Scientist: A tryptophan on a helix stands out at this site on a reverse transcriptase-like protein from Nitrososphaerota. The binder is a nanobody, and numbering runs sequentially along each chain.

The target is: MGLTVYIDGGAGDDPKYGFFVKENGRARCERAAGLTNMEAEYHALRLALEWLRGEGAQDEEIVVYSDSKTMVSQVNHEYGINSDELRGLAMDIWPIIGEFSSLSLRWIRRRDNPAGKMLGS

The starting binder is: EVQLVESGGGVVQPGGSLRLSCAASGFPINKAVMYWYRQAAGIERELIARIFRLGLPTYVDSVKGRFTISRDNSENTMYLQMNSLRAEDTGLYYCAKRSRDSSGRRIDIWGQGTLVTVSS

Computed backbone of the complex, before any changes:
């Protein structure tokens, strides 16, 4: 029995980011005013990781899905990060990921991401 | 010393209900992720439910909607409410706590188990 977490973030007229947990229905959404689309995606990941840490889930089997292939590839060390702002977020995120014994970050298609419906994006 | 003691098992007919208790001592129950396992004869223990530190539960599909995990922090006790019981729910039920030793290795702490028998 593992945890499946979906994340999403976006800019625009009503920018938001958040996450949704398949197994218990936990959802959280925060306003993203002043963030780029990519910054919102990174904040969605940080918010989910901080929630998982607070729940004590470090020893659980966890998969985190995002429909941002760029963010997934950057955090998974497959792409470089040229933005100072995004590199700063990744530097905050990588140590948190390191606390988890079995966490993977994976890409999914936009239409398969239930967190997008939660955000209305 | 950390200890877990299960109680509340018994014999019940299909469709019946039971409430199991897991009394914890040696640690605050809301500071741990707590688990319920069951073990049928000749089978490995199966994780069936857990409750995270902030009180959110998760369940395996076979018990979802029938079983409810909860806790009472003032009594330092976790519960498993089992409704709509089926013959396949028969087994020895354990509560558990996952922890880490001084070397950082994961260890599991178990109770003795309480027997649930569902038979007509």
């Amino acid at each position: 029995m593992g945890l499946t977490v979906y994340i999403d973030g976006g800019a625009g007229d009503d920018p938001k980011y958040g996450f949704f947990v398949k197994e218990n229905g936990r959802a959280r959404c925060e306003r993203a005013a002043g963030l780029t689309n990519m910054e919102a995606e990174y904040h969605a990941l940080r918010l989910a990781l901080e929630w998982l840490r607070g729940e004590g889930a470090q020893d659980e089997e966890i998969v985190v899905y995002s429909d941002s292939k760029t963010m997934v590839s950057q955090v998974n060390h497959e792409y470089g990060i040229n933005s100072d702002e995004l590199r700063g977020l990744a530097m905050d995120i990588w140590p948190i990921i390191g606390e988890f014994s079995s966490l993977s970050l994976r890409w999914i298609r936009r239409r398969d991401n239930p967190a997008g419906k939660m955000l209305g994006s | 010393e950390v200890q877990l003691v299960e109680s509340g098992g018994g014999v019940v007919q299909p469709g019946g209900s039971l409430r199991l208790s897991c009394a914890a001592s040696g640690f605050p129950i809301n500071k741990a992720v707590m688990y319920w396992y069951r073990q049928a004869a000749g089978i490995e223990r199966e994780l069936i439910a857990r409750i995270f530190r902030l009180g959110l539960p998760t369940y395996v599909d076979s018990v979802k909607g029938r079983f409810t995990i909860s806790r009472d922090n003032s009594e330092n006790t976790m519960y498993l409410q089992m409704n709509s019981l089926r013959a396949e729910d028969t087994g020895l039920y354990y509560c558990a706590k996952r922890s880490r030793d001084s070397s950082g290795r994961r260890i599991d702490i178990w109770g003795q188990g309480t027997l649930v028998t569902v038979s007509s």

What surrounds that tryptophan?

Colleague: The target's Trp51 shares the site with Leu3, Val21 and Arg26 on strands, and with a loop carrying the acidic Asp59 and Glu60. All the structures and binding outcomes here are computed, not measured.

Scientist: In the binder's CDR2, Leu56 rests against that Trp51. What does L56F do?

Colleague: It is predicted to improve binding and becomes the baseline, the design to beat. Phe56 keeps Trp51 and reaches the target's Leu3, Val21, Asn24 and Arg26, while the backbone of binder Pro57 gains a hydrogen bond to Asn24. The larger ring probably fills the space between helix and strands better.

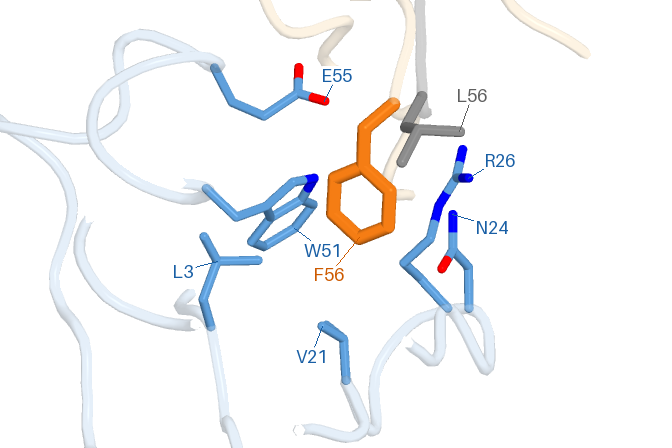
L56F with target Leu3, Val21, Asn24, Arg26 and Trp51, showing the old side chain in gray, the new in orange and the target's residues in blue. Here and below, any dashes link polar atoms that lie close in one sampled model; only those that persist from model to model count as bonds in the text.

Scientist: Arg100 in CDR3 forms a salt bridge with target Asp59. How does R100T fare?

Colleague: The predicted effect is negative. Threonine finds no lasting contact, and binder Arg50 loses its hydrogen bond to the backbone of target Gly2. The missing charge pair is a likely cause, and Arg100 stays.

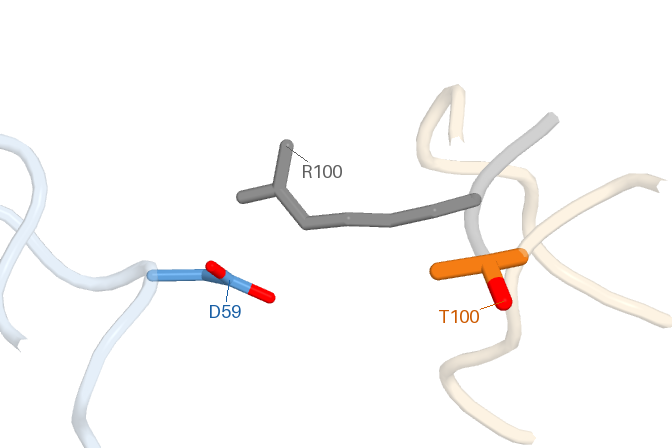
R100T beside target Asp59.

Scientist: Arg50 in CDR2 pairs with target Glu60 and hydrogen-bonds to the backbone at the target's N-terminus. What about R50F?

Colleague: That is predicted to impair binding severely. The variant has no reliable placement on the target, so its contacts can't be read. Presumably a nonpolar ring cannot replace either the charge or the hydrogen bond donors of arginine.

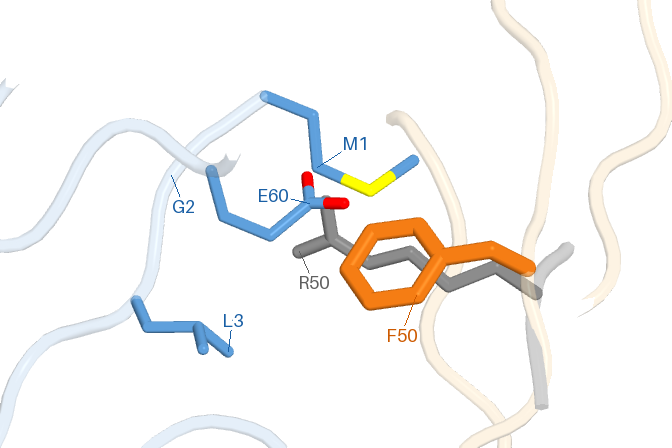
R50F with target Met1, Gly2, Leu3 and Glu60.

Scientist: Binder Leu54 lies against Gly54 and Glu55 of the target's helix, and its backbone bonds to Glu55. What happens with L54R?

Colleague: The predicted effect is positive, and the change joins the baseline. Arg54 makes the same contacts, so they don't explain the gain. A positive charge may simply suit this acidic surface better than leucine does.

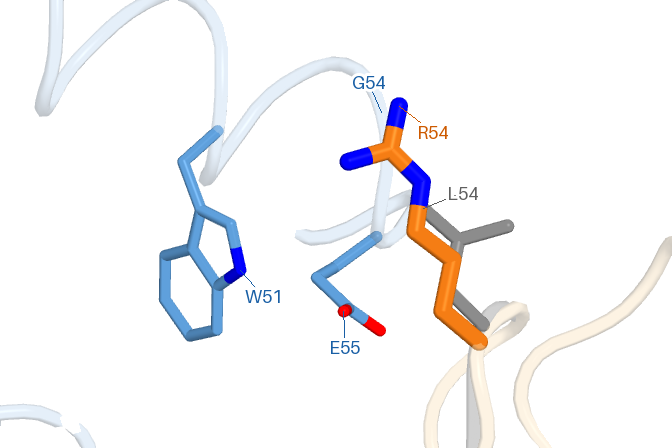
L54R near target Trp51, Gly54 and Glu55.

Scientist: Binder Thr58 only grazes the target's Met1, Leu3 and Glu23. And T58D?

Colleague: It is predicted to impair binding, so threonine remains. Asp58 is just as peripheral, but binder Arg50 stops packing against target Glu60, and binder Phe56 loses target Val21. Those losses may matter more than anything the aspartate touches.

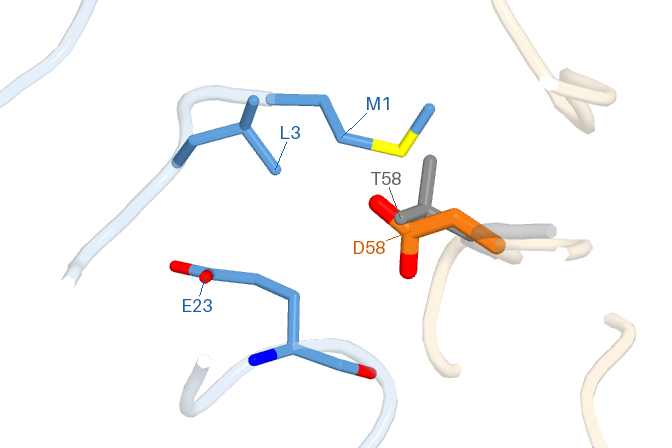
T58D with target Met1, Leu3 and Glu23.

Scientist: Binder Phe52 nestles among the target's Leu3, Glu55, Ala57 and Glu60. What comes of F52D?

Colleague: The predicted effect is strongly negative, and no dependable bound arrangement emerges. The change removes a broad packing surface and would put a carboxylate near two glutamates, both plausible costs.

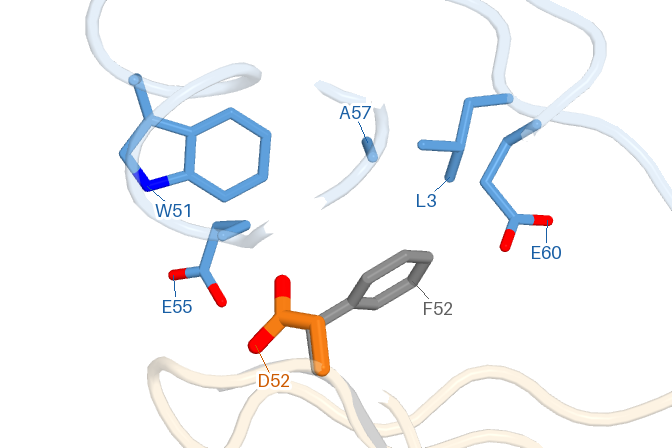
The F52D variant overlaid on the earlier design's pose, with target Leu3, Trp51, Glu55, Ala57 and Glu60.

Scientist: In this baseline, Arg98 of CDR3 bonds to the backbone of target Asp59 and forms a salt bridge with Glu60. What does R98G do?

Colleague: It is predicted to impair binding and is set aside. Glycine makes no stable contact, and binder Arg100 loses its bridge to Asp59. The binder's Phe56 and Thr58 pick up target Glu55 and Glu23, respectively, but that apparently can't make up for less contact with the acidic loop.

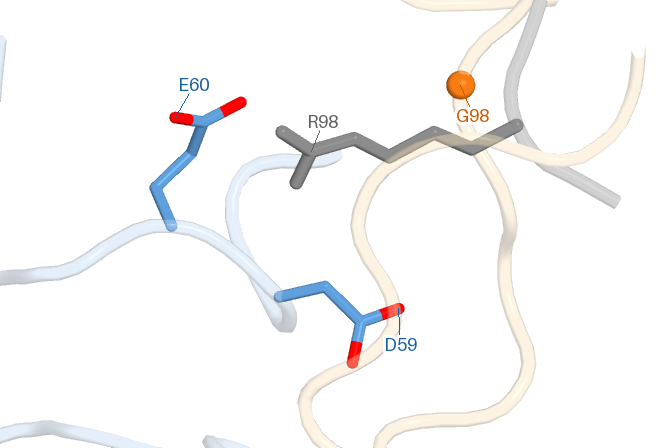
R98G beside target Asp59 and Glu60.

Scientist: Arg106, also in CDR3, leans on target Asp59. How about R106Y?

Colleague: The predicted effect is negative, so Arg106 stays. Tyrosine keeps that contact and adds a hydrogen bond to Asp59, but binder Arg98 loses both its bond to the Asp59 backbone and its salt bridge with target Glu60. The local gain seems to come at a greater cost nearby.

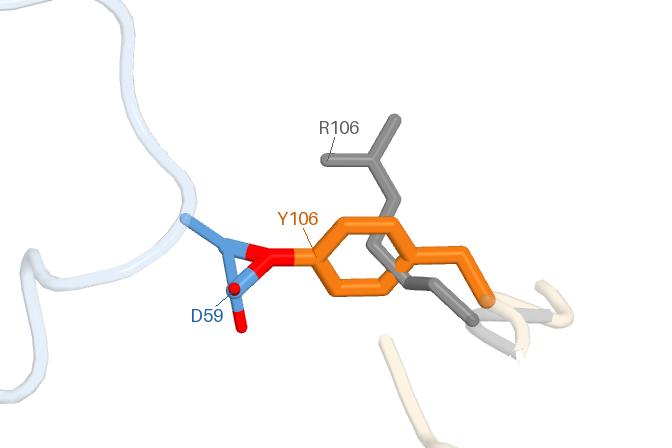
R106Y next to target Asp59.

Scientist: Binder Pro57 meets target Asn24 through a backbone hydrogen bond. What is the effect of P57I?

Colleague: This variant is predicted to improve binding and becomes the baseline. Ile57 keeps the same bond, and the gains appear in its neighbors. Binder Arg54 now bonds to the backbone of target Gly54, while binder Phe56 touches target Glu55 and makes a backbone hydrogen bond to it. Removing proline's constraint may let CDR2 settle against the helix.

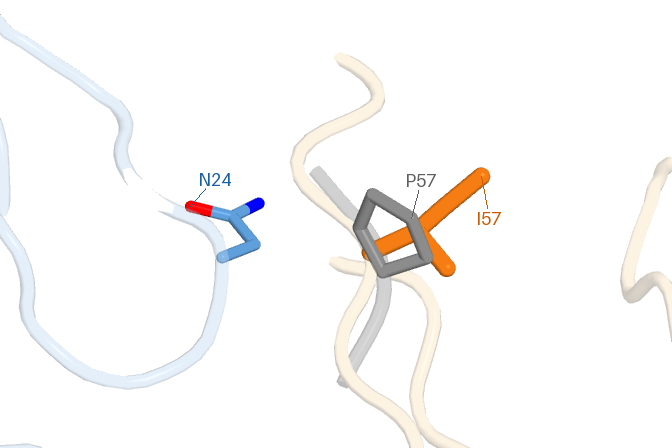
P57I with target Asn24.

Scientist: Binder Thr58 still only brushes target Met1, Leu3 and Glu23. What does T58D do on this baseline?

Colleague: The predicted effect is about neutral, and Thr58 is kept. Asp58 now rests against Met1 and Glu23, binder Arg50 reaches target Leu3, and the backbone of binder Gly55 bonds to target Glu55. Tolerance for aspartate seems to depend on the surrounding loop, which now lacks the proline.

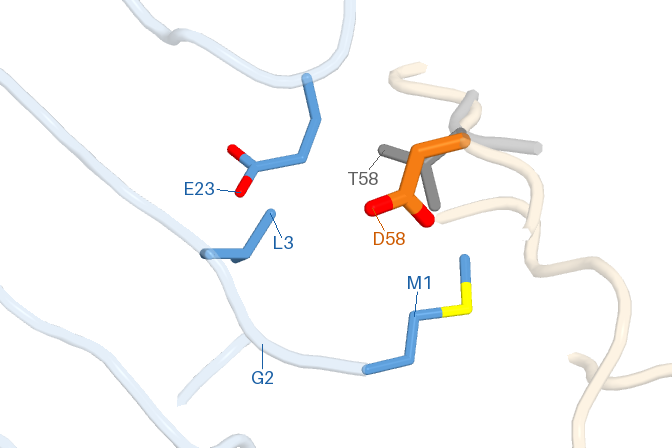
T58D with target Met1, Gly2, Leu3 and Glu23.

Scientist: Binder Arg98 now makes only glancing contact with target Asp59 and Glu60. What about R98N?

Colleague: The predicted effect is positive, and Asn98 enters the baseline. It sits against Asp59 and hydrogen-bonds to it, while binder Arg50 gains contact with target Leu3. A short, well-placed amide probably offers more than a long, charged side chain that is hardly engaged.

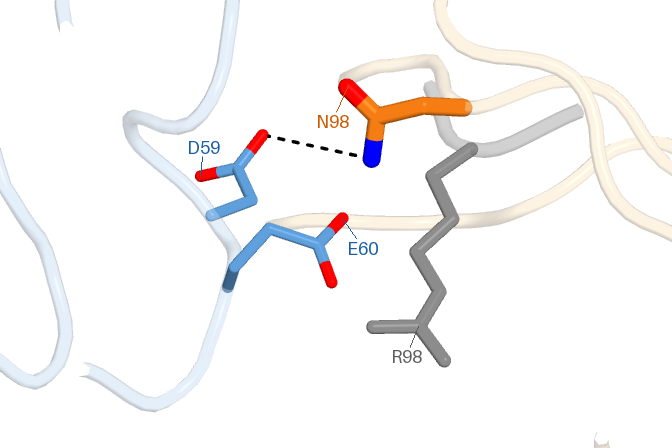
R98N beside target Asp59 and Glu60.

Scientist: With binder Asn98 touching and bonding to target Asp59, how does N98G fare?

Colleague: It is predicted to impair binding, so asparagine stays. Gly98 has no persistent contact, and the binder's Arg100 and Arg106 both let go of Asp59. The backbones of binder Ser102 and Ser103 bond to it instead, but binder Asp101 brings a like charge close. Both glycine variants suggest that a side chain here helps organize CDR3.

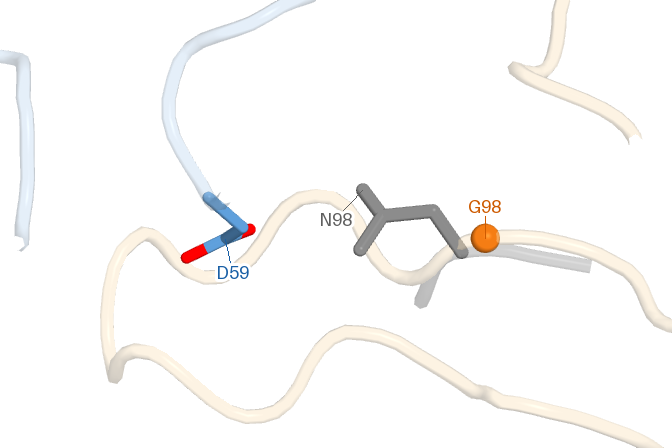
N98G near target Asp59.

Scientist: Back to binder Phe52, set among target Leu3, Glu55, Ala57 and Glu60. What happens with F52R?

Colleague: It is predicted to impair binding greatly, leaving no trustworthy pose. Since both charges fare badly here, the position probably needs the ring's shape and nonpolar surface, despite the acids around it.

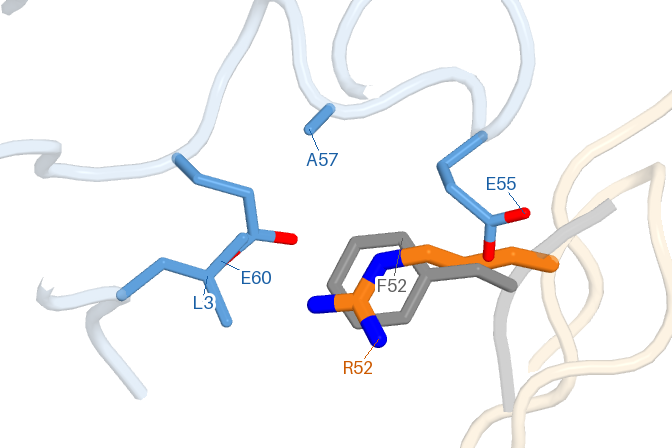
F52R with target Leu3, Glu55, Ala57 and Glu60.

Scientist: Binder Arg100 still has its salt bridge to target Asp59. And R100Q?

Colleague: The predicted effect is negative, and the baseline stands. Glutamine touches Asp59 and hydrogen-bonds to it, but is uncharged. Together with the threonine variant, that suggests the charge itself matters.

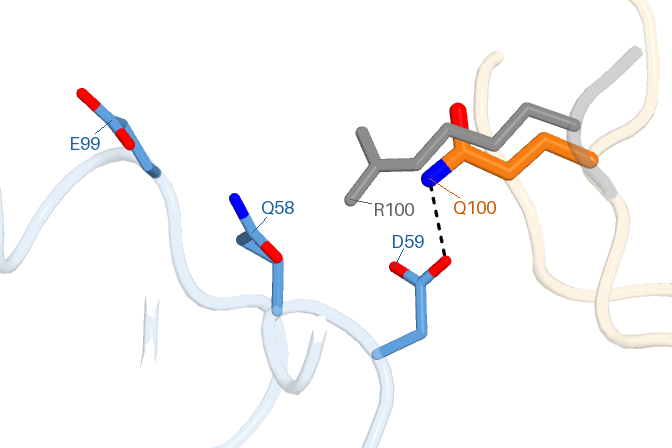
R100Q with target Gln58, Asp59 and Glu99.

Scientist: Binder Ile57 bonds through its backbone to target Asn24. What does I57T do?

Colleague: Predicted binding is essentially unchanged, so isoleucine stays. Threonine preserves the bond. That fits the idea that the earlier gain comes from replacing proline, with little owed to isoleucine's hydrophobicity.

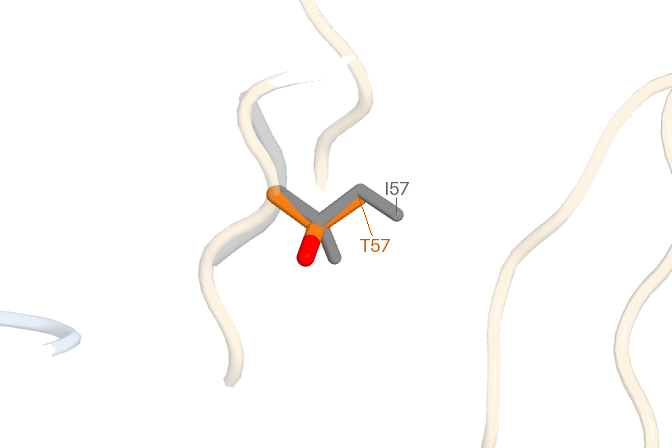
I57T, with no target residue near enough to be drawn.

Scientist: Binder Phe56 contacts target Leu3, Val21, Asn24, Arg26, Trp51 and Glu55, with a backbone bond to Glu55. How does F56Y turn out?

Colleague: The predicted effect is strongly negative. Tyrosine keeps most of those contacts and adds a hydrogen bond to the Asn24 backbone, but loses Leu3. Its hydroxyl may shift the ring or be costly to bury, though the contacts alone hardly explain so large a drop.

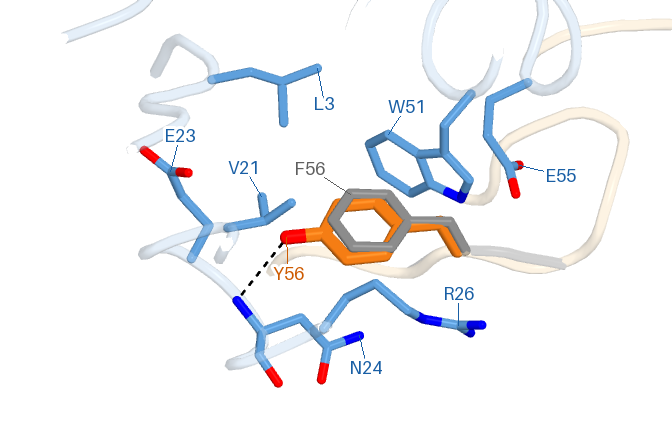
F56Y among target Leu3, Val21, Asn24, Arg26, Trp51 and Glu55.

Scientist: Which design comes out best overall?

Colleague: The one carrying L54R, L56F, P57I and R98N. Its interface is modeled with confidence, and together the changes are predicted to improve binding greatly over the start.

Its sequence is: EVQLVESGGGVVQPGGSLRLSCAASGFPINKAVMYWYRQAAGIERELIARIFRRGFITYVDSVKGRFTISRDNSENTMYLQMNSLRAEDTGLYYCAKNSRDSSGRRIDIWGQGTLVTVSS

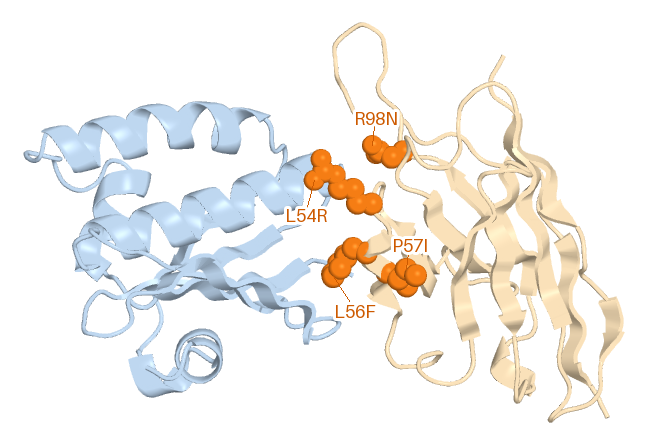
The final complex, with the target in pale blue, the binder in pale orange and side chains that differ from the start as orange spheres.

Scientist: So what does this target want from a binder?

Colleague: The predictions favor a CDR2 built around Phe52 and Phe56, both against target Leu3, with Phe56 also reaching target Val21 and Trp51. Beside them, binder Arg50 pairs with target Glu60. They also prefer arginine to leucine at binder position 54, and isoleucine or threonine to proline at 57. In CDR3, they favor surrounding target Asp59 with a short amide at 98 and arginines at 100 and 106.

The largest predicted penalties come from a charge at binder position 52, phenylalanine at 50 and tyrosine at 56. Glycine at 98 is also best avoided, and aspartate at 58 offers no predicted gain. An added hydrogen bond is no guarantee of improvement when packing or a nearby salt bridge is lost with it.